Side-chain swaps in a nanobody against glutathione peroxidase

The target, glutathione peroxidase: MSTLPLETNIPQIPLQRPDGTFATLSDYLGQVVLVVNVASKCGLTPQYAGLESLYKEKREAGLTVLAFPAGNFRDQELDSDTEISAFCTLNYGVSFPIFSKISVAGADQHPLYAGLTHALPQALAADEFVTMMQKHNLHLASEPELLWNFEKFLISRQGEVVGRFAPHIGVEDPRLAQAIEAELAKA

The starting nanobody: QVQLQESGGGLVQAGESLRLSCAASGGVFDSFGMGWFRQAPGKEREFVASISWIINTTYAMDFVKGRFTISRDNSKNTLYLQMNSLKPEDTAVYYCAAPTDIFGNVLDKDSLYWGQGTQVTVSS

The predicted pose of the binder on its target:
């Protein structure tokens, strides 16, 4: 696969866990990774249920889901990692990794999201999501910036960023489901 | 003004069904989703089920999964809870709720509009 820019080394970017330890995306090489920016107080938060079901169903086939809580979109995330973890477990039974809360956009954007949005500047079905949000008089940032909570980035077993999906595209949507299956089918 | 008005409660025998309705006005039906809660005597109000129509998803707690179905009718600005196979432990006041922020989560209990509630009593 093509090389990453020298200043953007996505596989080696430190990803802090709530217990203060760190992971990197390189720790997940060999697995298909779905990276999701999440929030507890969002109208899209019910997607946690589908994400958990997908994770349980496909983890033995090599899928993992990595969730990154963020408050960038209408301050819809809880303040502490402890509160976030408790909410997700109690209300949705989430068992996939939930990382420490980060910023996913703007001047303090975490390097992971700078790298992901640079690699894939446009989300599939972004126009559909923009149209829906404009009906509610909310104007979104322009891509390559994230549009809202619950965007998905799909990362291959080799660590390549291979898909980006707009916030309303849930795991049941054929466009995301088929992309995940295609990556899982690869050795 | 936001208004949520529940109806359809009553006294039923165990094993029977009820359909609750929630008429919504004041723009709250334009939110990303709505939900149902319930409160038994002496207990905390607890989440039952929600529907998000922007992502076409429902979510229900395990204790009602398979028995209760949440749905909507946009033409009537009405949210429904179809309750089948009712048990005495389902006895409670049932509340319709909507987020005060139309982009918010109905599970954020501190940021909801509430209806006045409708009583459901299930006798054995």
């Amino acid at each position: 696969m093509s090389t990453l820019p020298l200043e953007t080394n996505i596989p080696q970017i430190p990803l802090q866990r709530p217990d203060g330890t760190f992971a990197t995306l390189s720790d997940y090489l060999g697995q298909v990774v779905l990276v999701v920016n999440v929030a507890s107080k969002c109208g899209l938060t019910p997607q946690y249920a589908g994400l958990e079901s997908l994770y349980k169903e496909k983890r033995e086939a090599g899928l993992t889901v990595l969730a990154f809580p963020a408050g960038n979109f209408r301050d819809q995330e809880l303040d502490s990692d402890t509160e976030i973890s408790a909410f997700c477990t109690l209300n949705y039974g989430v068992s996939f990794p939930i990382f420490s809360k980060i910023s996913v956009a703007g001047a303090d954007q975490h390097p992971l999201y700078a790298g992901l949005t640079h690699a894939l500047p446009q989300a599939l079905a972004a126009d559909e999501f923009v149209t829906m949000m404009q009906k509610h008089n909310l104007h979104l940032a322009s891509e390559p910036e994230l549009l809202w909570n619950f965007e998905k980035f799909l990362i291959s077993r080799q660590g390549e960023v291979v898909g980006r999906f707009a916030p309303h595209i849930g795991v049941e949507d054929p466009r995301l489901a088929q992309a995940i299956e295609a990556e899982l089918a690869k050795a | 003004q936001v208004q949520l008005q529940e109806s359809g409660g009553g006294l039923v025998q165990a094993g029977e069904s009820l359909r609750l309705s929630c008429a919504a006005s004041g723009g709250v039906f334009d939110s990303f989703g709505m939900g149902w809660f319930r409160q038994a005597p002496g207990k905390e109000r607890e989440f039952v089920a929600s529907i998000s129509w922007i992502i076409n998803t429902t979510y229900a707690m395990d204790f009602v999964k398979g028995r209760f179905t949440i749905s909507r009718d946009n033409s009537k600005n009405t949210l429904y809870l179809q309750m089948n196979s009712l048990k005495p432990e389902d006895t409670a006041v049932y509340y319709c709720a909507a987020p005060t922020d139309i982009f918010g989560n109905v599970l954020d209990k501190d940021s909801l509009y509430w209806g006045q509630g409708t009583q459901v009593t299930v006798s054995s």

The site centres on the target's S40–G43 loop and the helix that follows it, L44–Q47. Around these lie a helical patch with F87, N91 and Y92, a loop carrying R74 and Q76, and a largely nonpolar stretch with M132, M133, H136 and L138. The nanobody brings F32 from CDR1, I54, I55 and Y59 from CDR2, and much of residues 101–108 from CDR3. Numbering is sequential along each chain, with no antibody scheme applied.

Every structure here is a prediction, and every statement about binding is inferred from those models, with nothing measured. Swaps are always in the nanobody, and each variant is compared with the parent sequence, meaning the best design up to that point.

The first variant is I55Q+D101N. In the parent sequence, I55 lies against the target's P46, Q47 and H168, and D101 forms a salt bridge with its R74. The variant ranks worse. Q55 hydrogen-bonds to Q47 but leaves P46 and H168, while N101 only grazes Q76. New contacts from the nanobody's I54 and N105 apparently cannot make up for the lost nonpolar packing and charge pair, though either swap could be responsible.

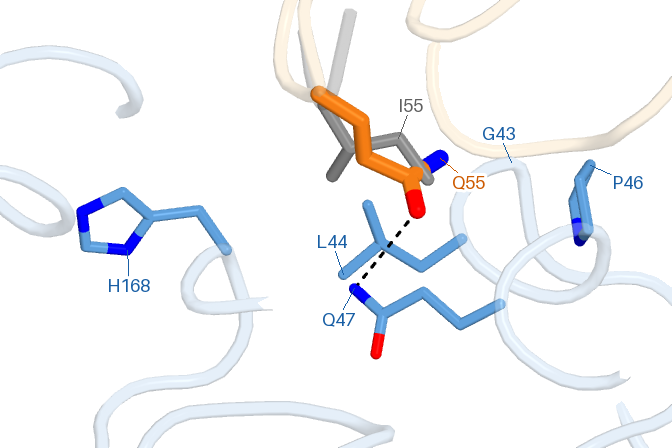
I55Q, with the old side chain in gray, the new one in orange, and target residues including P46, Q47 and H168 in blue. Here and below, any dashes link polar atoms that lie close in one sampled model; some don't hold up in repeat predictions, and the text doesn't count them.

Y59H changes a CDR2 tyrosine that touches the target's A49, N91 and Y92 and hydrogen-bonds to the N91 backbone. Predicted affinity increases, and H59 enters the parent sequence. Histidine keeps the backbone bond and the packing on Y92, but no longer reaches A49. The shorter ring may make that bond more comfortably, although the contacts alone do not explain the gain.

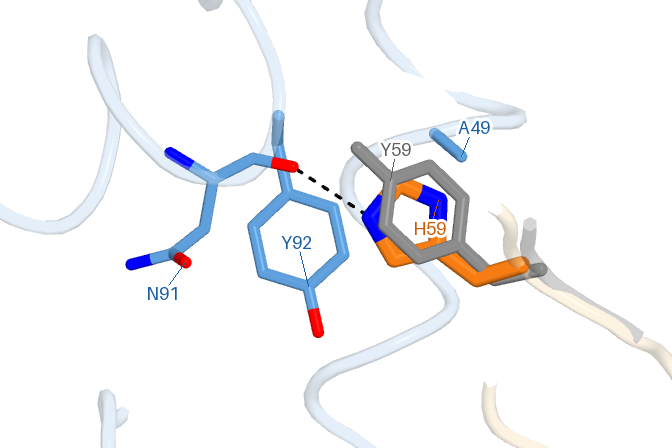
Y59H beside the target's A49, N91 and Y92.

F103P alters a CDR3 residue whose ring sits among the target's R74, M133, H136, L138 and W148, and whose backbone bonds to G43 and Q76. Predicted binding is much weaker. Proline preserves the backbone bonds and still meets M133 and W148, but loses R74, H136 and L138. The main-chain anchor seems insufficient without a side chain that fills the pocket, and proline may also strain the loop.

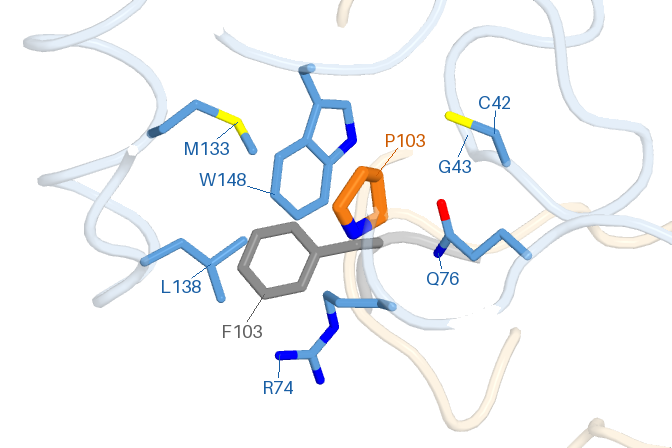
F103P among the target's G43, R74, Q76, M133, L138 and W148.

F32L+F103L replaces both that pocket ring and the CDR1 phenylalanine resting on the target's G43 and M133. The pair is predicted to be neutral, and the parent sequence stays. L32 touches only G43, while L103 reproduces the contacts of phenylalanine. The pocket therefore appears to accept an aliphatic side chain with enough reach.

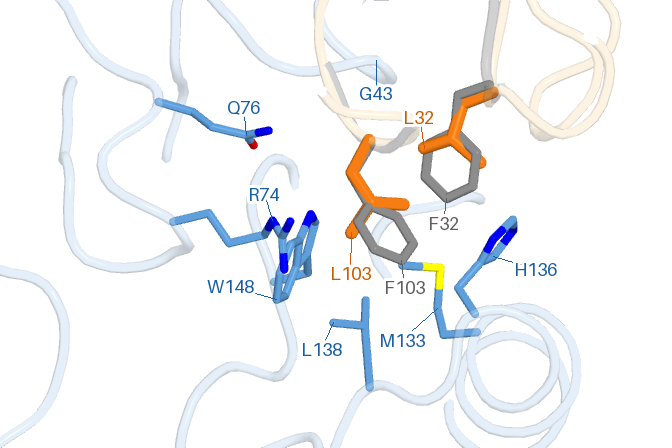
F32L+F103L with the target's G43, R74, M133, H136, L138 and W148.

In I54V+F103N, the swaps fall on an isoleucine touching the target's M132 and, again, on the phenylalanine in the pocket. This combination is expected to reduce affinity. V54 still meets M132. N103 keeps its backbone bonds but packs only against L138, while the nanobody's D30 and F32 pick up H136. A small polar amide leaving the pocket underfilled is the likelier cause, though valine may contribute.

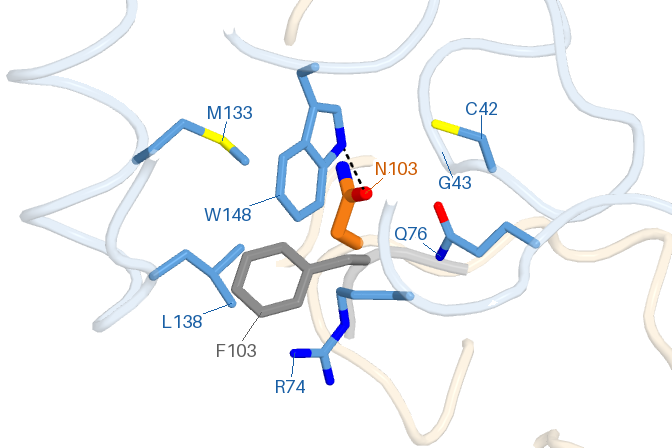
F103N with the target's G43, R74, Q76, M133, L138 and W148.

D108Y puts an aromatic ring in place of a CDR3 aspartate that lies against the target's K41. Predicted affinity is essentially unchanged, so the swap is not kept. Tyrosine leans on K41 too. Nearby, the nanobody's N105 gains a hydrogen bond to the target's Y92, and its L107 loses touch with F87. Despite the neighbouring lysine, a negative charge seems unnecessary at 108.

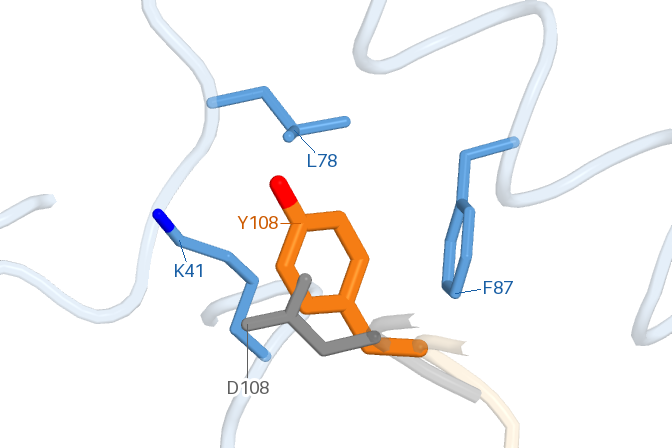
D108Y near the target's K41, L78 and F87.

I55S+F103W shrinks the residue on the target's P46, Q47 and H168 and enlarges the one between R74 and L138. It ranks far worse. Tryptophan retains the contacts of phenylalanine, whereas serine only brushes L44, Q47, H168 and E172. That points to lost packing at 55, but crowding by the larger indole cannot be excluded.

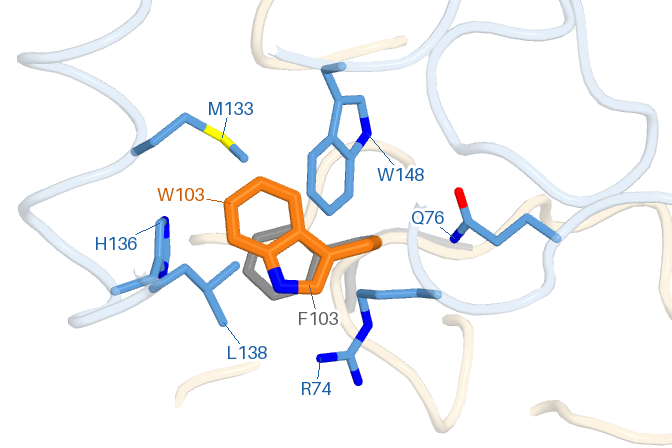
F103W among the target's R74, Q76, M133, H136, L138 and W148.

D30Q+D108Q turns two aspartates into glutamines, one barely reaching the target's H136 and the other resting on K41. The pair is predicted to be beneficial, and both swaps are carried forward. Q30 remains peripheral, while Q108 keeps K41 and adds a hydrogen bond to the target's S40 backbone. The nanobody's F32 gains H136, and its N105 gives up a main-chain bond to K41. The longer amide reaching S40 is a plausible explanation, but Q30 may share the credit.

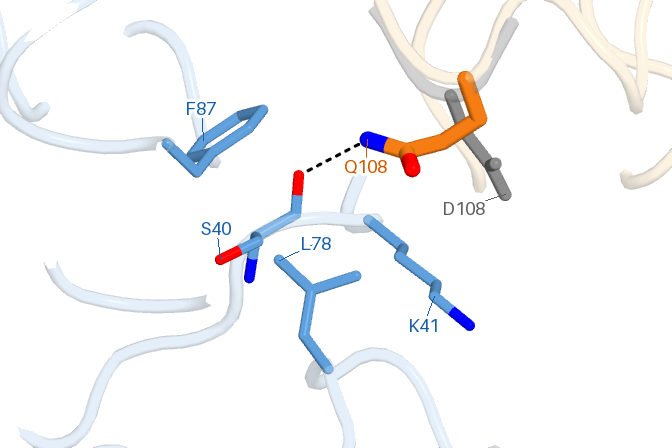
D108Q with the target's S40, K41, L78 and F87.

I55M+H59Y changes the isoleucine, now against the target's L44, Q47 and H168, and reverts the histidine that bonds to the N91 backbone and touches Y92. Predicted affinity decreases. M55 trades H168 for P46, and Y59 packs on A49 and Y92 without the bond to N91. This fits the earlier preference for histidine and leaves methionine's own effect uncertain.

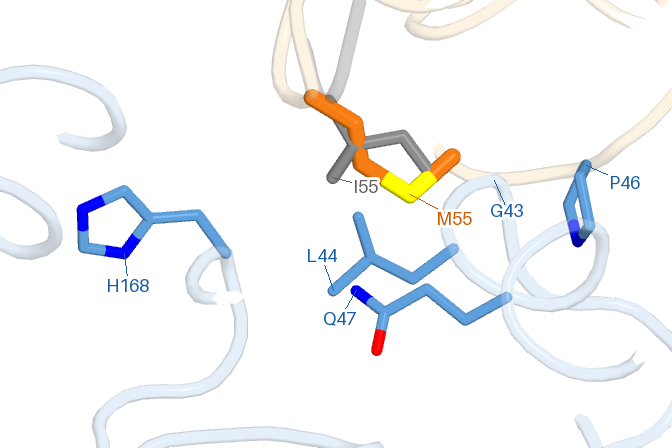
I55M beside the target's L44, P46, Q47 and H168.

N105D makes a small chemical change to an asparagine that packs on the target's K41 and C42 and hydrogen-bonds to T45 and the backbones of S40 and C42. The swap is predicted to be strongly deleterious. Aspartate stays in place and makes a main-chain bond to K41, but the earlier hydrogen bonds disappear. An amide can donate to backbone carbonyls and a carboxylate cannot, so the swap probably tucks a poorly satisfied charge against the loop.

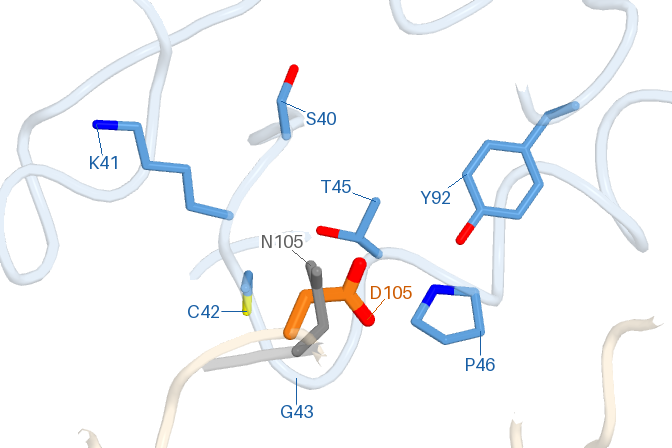
N105D against the target's S40, K41, C42 and T45.

T57I+F103Y pairs a CDR2 threonine that scarcely touches the target's P46 and E172 with the pocket phenylalanine, currently against R74, M133, H136 and L138. Predicted binding is stronger, and both swaps join the parent sequence. I57 packs on P46 and Q47. Y103 leaves M133 but adds hydrogen bonds to the backbones of H136 and N137, presumably through its hydroxyl. The nanobody's I54 now reaches M133, and its D101 bonds to Q76. Better nonpolar cover and a ring anchored at its tip could each help.

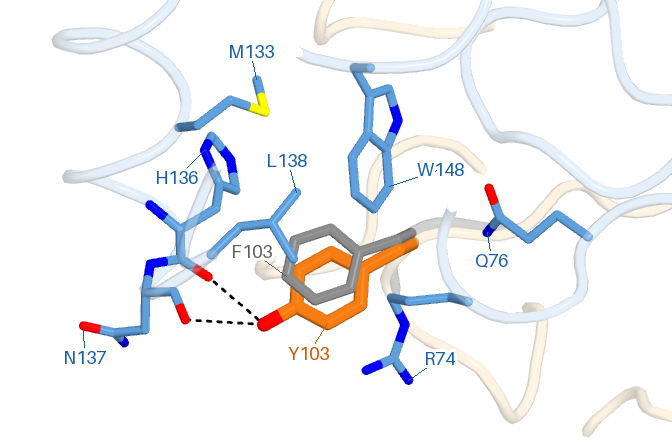
F103Y with the target's R74, Q76, M133, H136, N137 and L138.

I57T+Q108N takes the isoleucine on the target's P46 and Q47 back to threonine and shortens the glutamine that bonds to the S40 backbone. The variant ranks worse. T57 hardly meets P46, and N108 touches K41 without bonding to S40. Both side chains seem to fall short of their partners, and their shares of the loss cannot be separated.

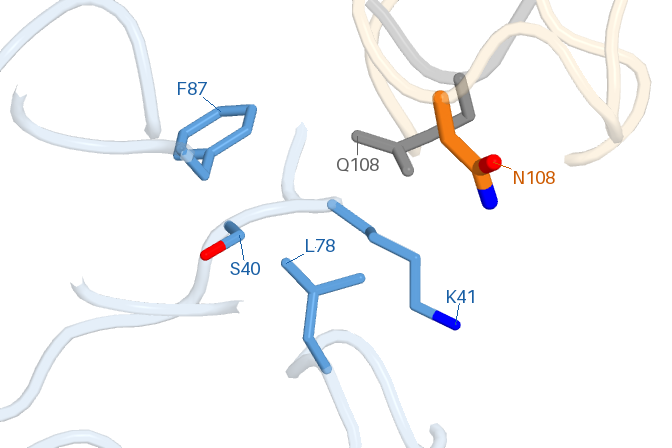
Q108N near the target's S40, K41, L78 and F87.

L107V trims the CDR3 leucine lying against the target's F87, N91 and Y92. Predicted affinity decreases sharply. Valine keeps F87 and N91 but loses Y92, and the neighbouring Q108 of the nanobody loses its bond to S40. The shorter, beta-branched side chain probably fits this aromatic patch poorly and shifts the loop around it.

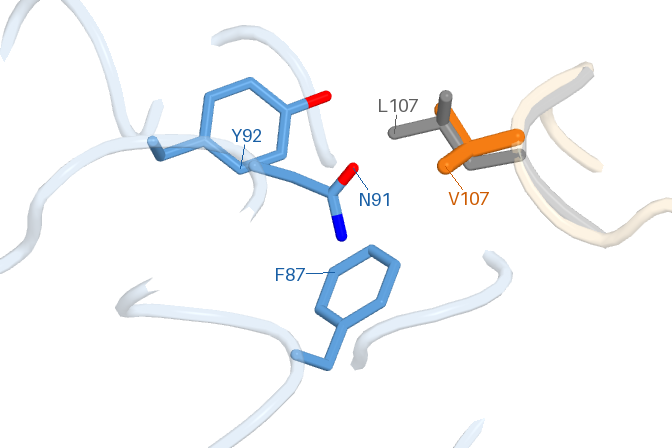
L107V facing the target's F87, N91 and Y92.

D101H+L107V combines that same trimming with a swap of the aspartate that pairs with the target's R74 and hydrogen-bonds to Q76. It ranks far worse. The nanobody cannot be placed with confidence, so there are no new contacts to interpret. Losing the salt bridge may add to the damage, but L107V is already very costly alone.

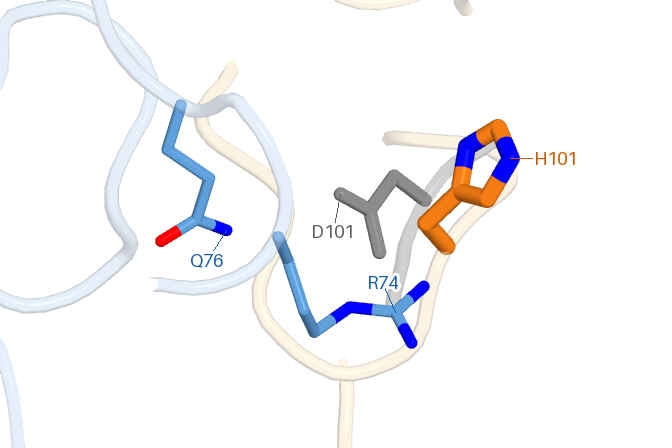
D101H near the target's R74 and Q76, with the variant laid onto the earlier design's pose.

F32Y+Y103Q adds a hydroxyl to the ring on the target's G43, M133 and H136, and replaces the tyrosine that spans R74, H136, N137 and L138. This is expected to reduce affinity greatly. Y32 keeps the same neighbours. Q103 gains a hydrogen bond to R74 but loses the packing on H136 and the bonds to the H136 and N137 backbones. As with asparagine, an amide looks a poor substitute for a ring here, although the new hydroxyl at 32 could also cost something.

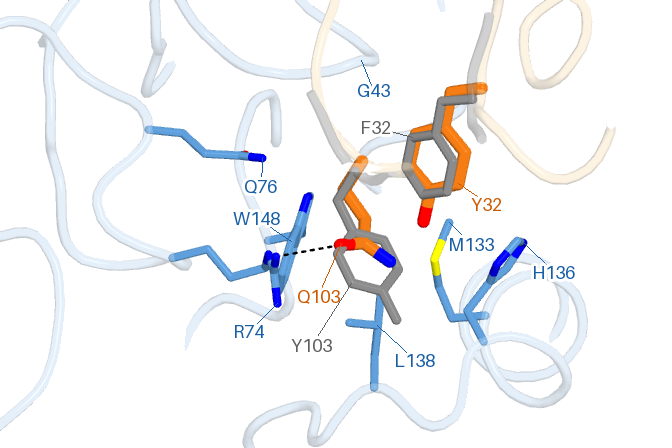
F32Y+Y103Q with the target's G43, R74, Q76, M133, H136 and L138.

Y103F+N105Q removes the hydroxyl directed at the target's H136 and N137 and lengthens the asparagine bonded to S40, C42 and T45. Predicted binding is much weaker. F103 packs as before but lacks the bonds at its tip. Q105 still bonds to S40 and adds a main-chain bond to K41, yet loses the bonds to C42 and T45. The nanobody's D101 and Q108 also lose their bonds to Q76 and S40, respectively, suggesting that the pair disturbs the seating of CDR3 more widely.

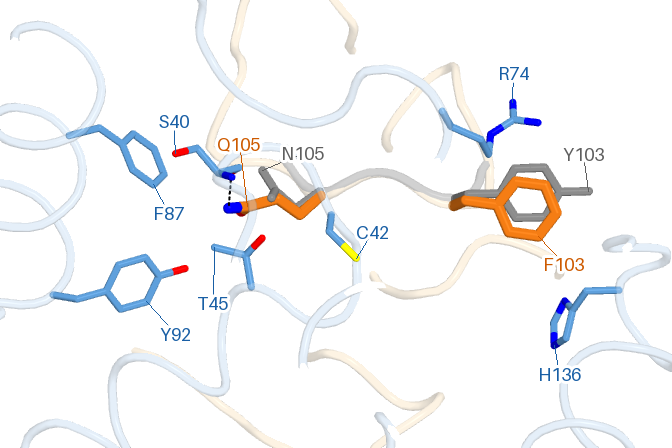
Y103F+N105Q with the target's S40, C42, T45, R74, Y92 and H136.

I54R introduces a charge where isoleucine rests on the target's M132 and M133. The swap is predicted to be highly deleterious. Arginine keeps M132, leaves M133 and comes close to the target's K135, also positive. Repulsion and poorer cover of the methionines are the likely reasons, and the effect seems to spread, since the nanobody's D101 and Y103 lose bonds to Q76 and N137, respectively.

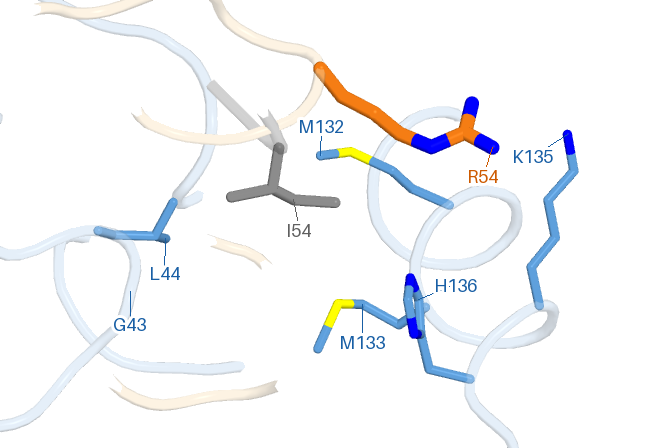
I54R beside the target's M132, M133, K135 and H136.

N105Y+Q108Y puts tyrosines in place of two amides that both bond to the target's S40 backbone, with N105 also holding C42 and T45. Predicted affinity decreases steeply. Y105 spreads over K41, C42, T45 and P46, bonding to Y92 and the K41 backbone, and Y108 touches K41 and L78. The original amide bonds are gone, however, and the nanobody's L107 leaves Y92. Since tyrosine was tolerated at 108 earlier, bulk at 105 is the stronger suspect, though Q108 is sacrificed too.

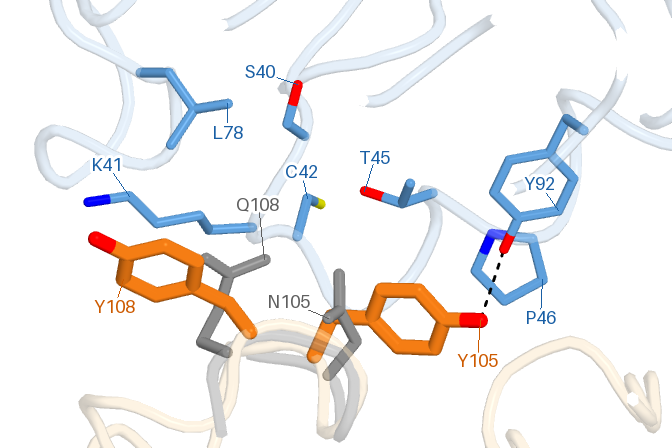
N105Y+Q108Y with the target's S40, K41, C42, T45, P46, L78 and Y92.

The best design overall carries D30Q+T57I+Y59H+F103Y+D108Q. It ranks far better than the starting nanobody, and its interface is predicted with confidence.

Its sequence: QVQLQESGGGLVQAGESLRLSCAASGGVFQSFGMGWFRQAPGKEREFVASISWIINITHAMDFVKGRFTISRDNSKNTLYLQMNSLKPEDTAVYYCAAPTDIYGNVLQKDSLYWGQGTQVTVSS

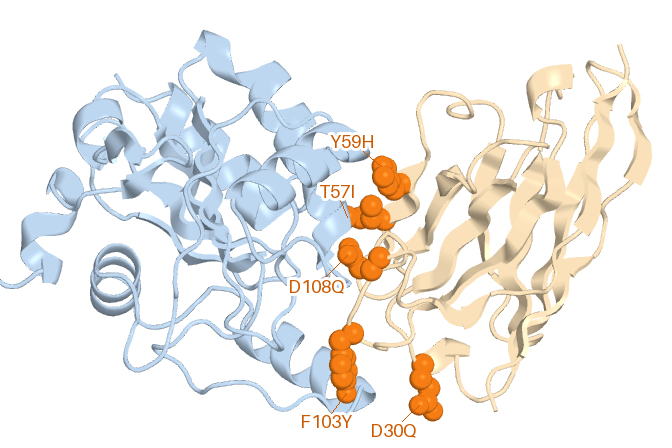
The final complex, with the target in pale blue, the nanobody in pale orange and the side chains that differ from the start as orange spheres.

The predictions favor a binder whose CDR3 matches the target's S40–T45 segment with well-placed neutral amides. Asparagine is preferred at nanobody position 105, where aspartate is costly and variants with larger residues fare badly, and glutamine at 108 has the length to reach S40. Position 103 needs enough nonpolar bulk to fill the pocket between the target's R74, H136 and L138. Leucine appears tolerated there, and the best design uses tyrosine, which also bonds to the backbone at the rim. Leucine at 107 covers the target's F87 and Y92, and aspartate at 101 supplies a partner for R74.

In CDR2, the models favor isoleucines at 54, 55 and 57 over the target's methionines, L44, P46, Q47 and H168, with histidine at 59 bonding to the N91 backbone. The evidence for 55, 57, 101 and 108, and for tyrosine at 103, rests largely on paired swaps and is less certain. The clearest things to avoid are proline at 103, a negative charge at 105, shortening 107 to valine and a positive charge at 54 beside the target's K135. Small or polar replacements at 55 and amides at 103 also look unfavorable.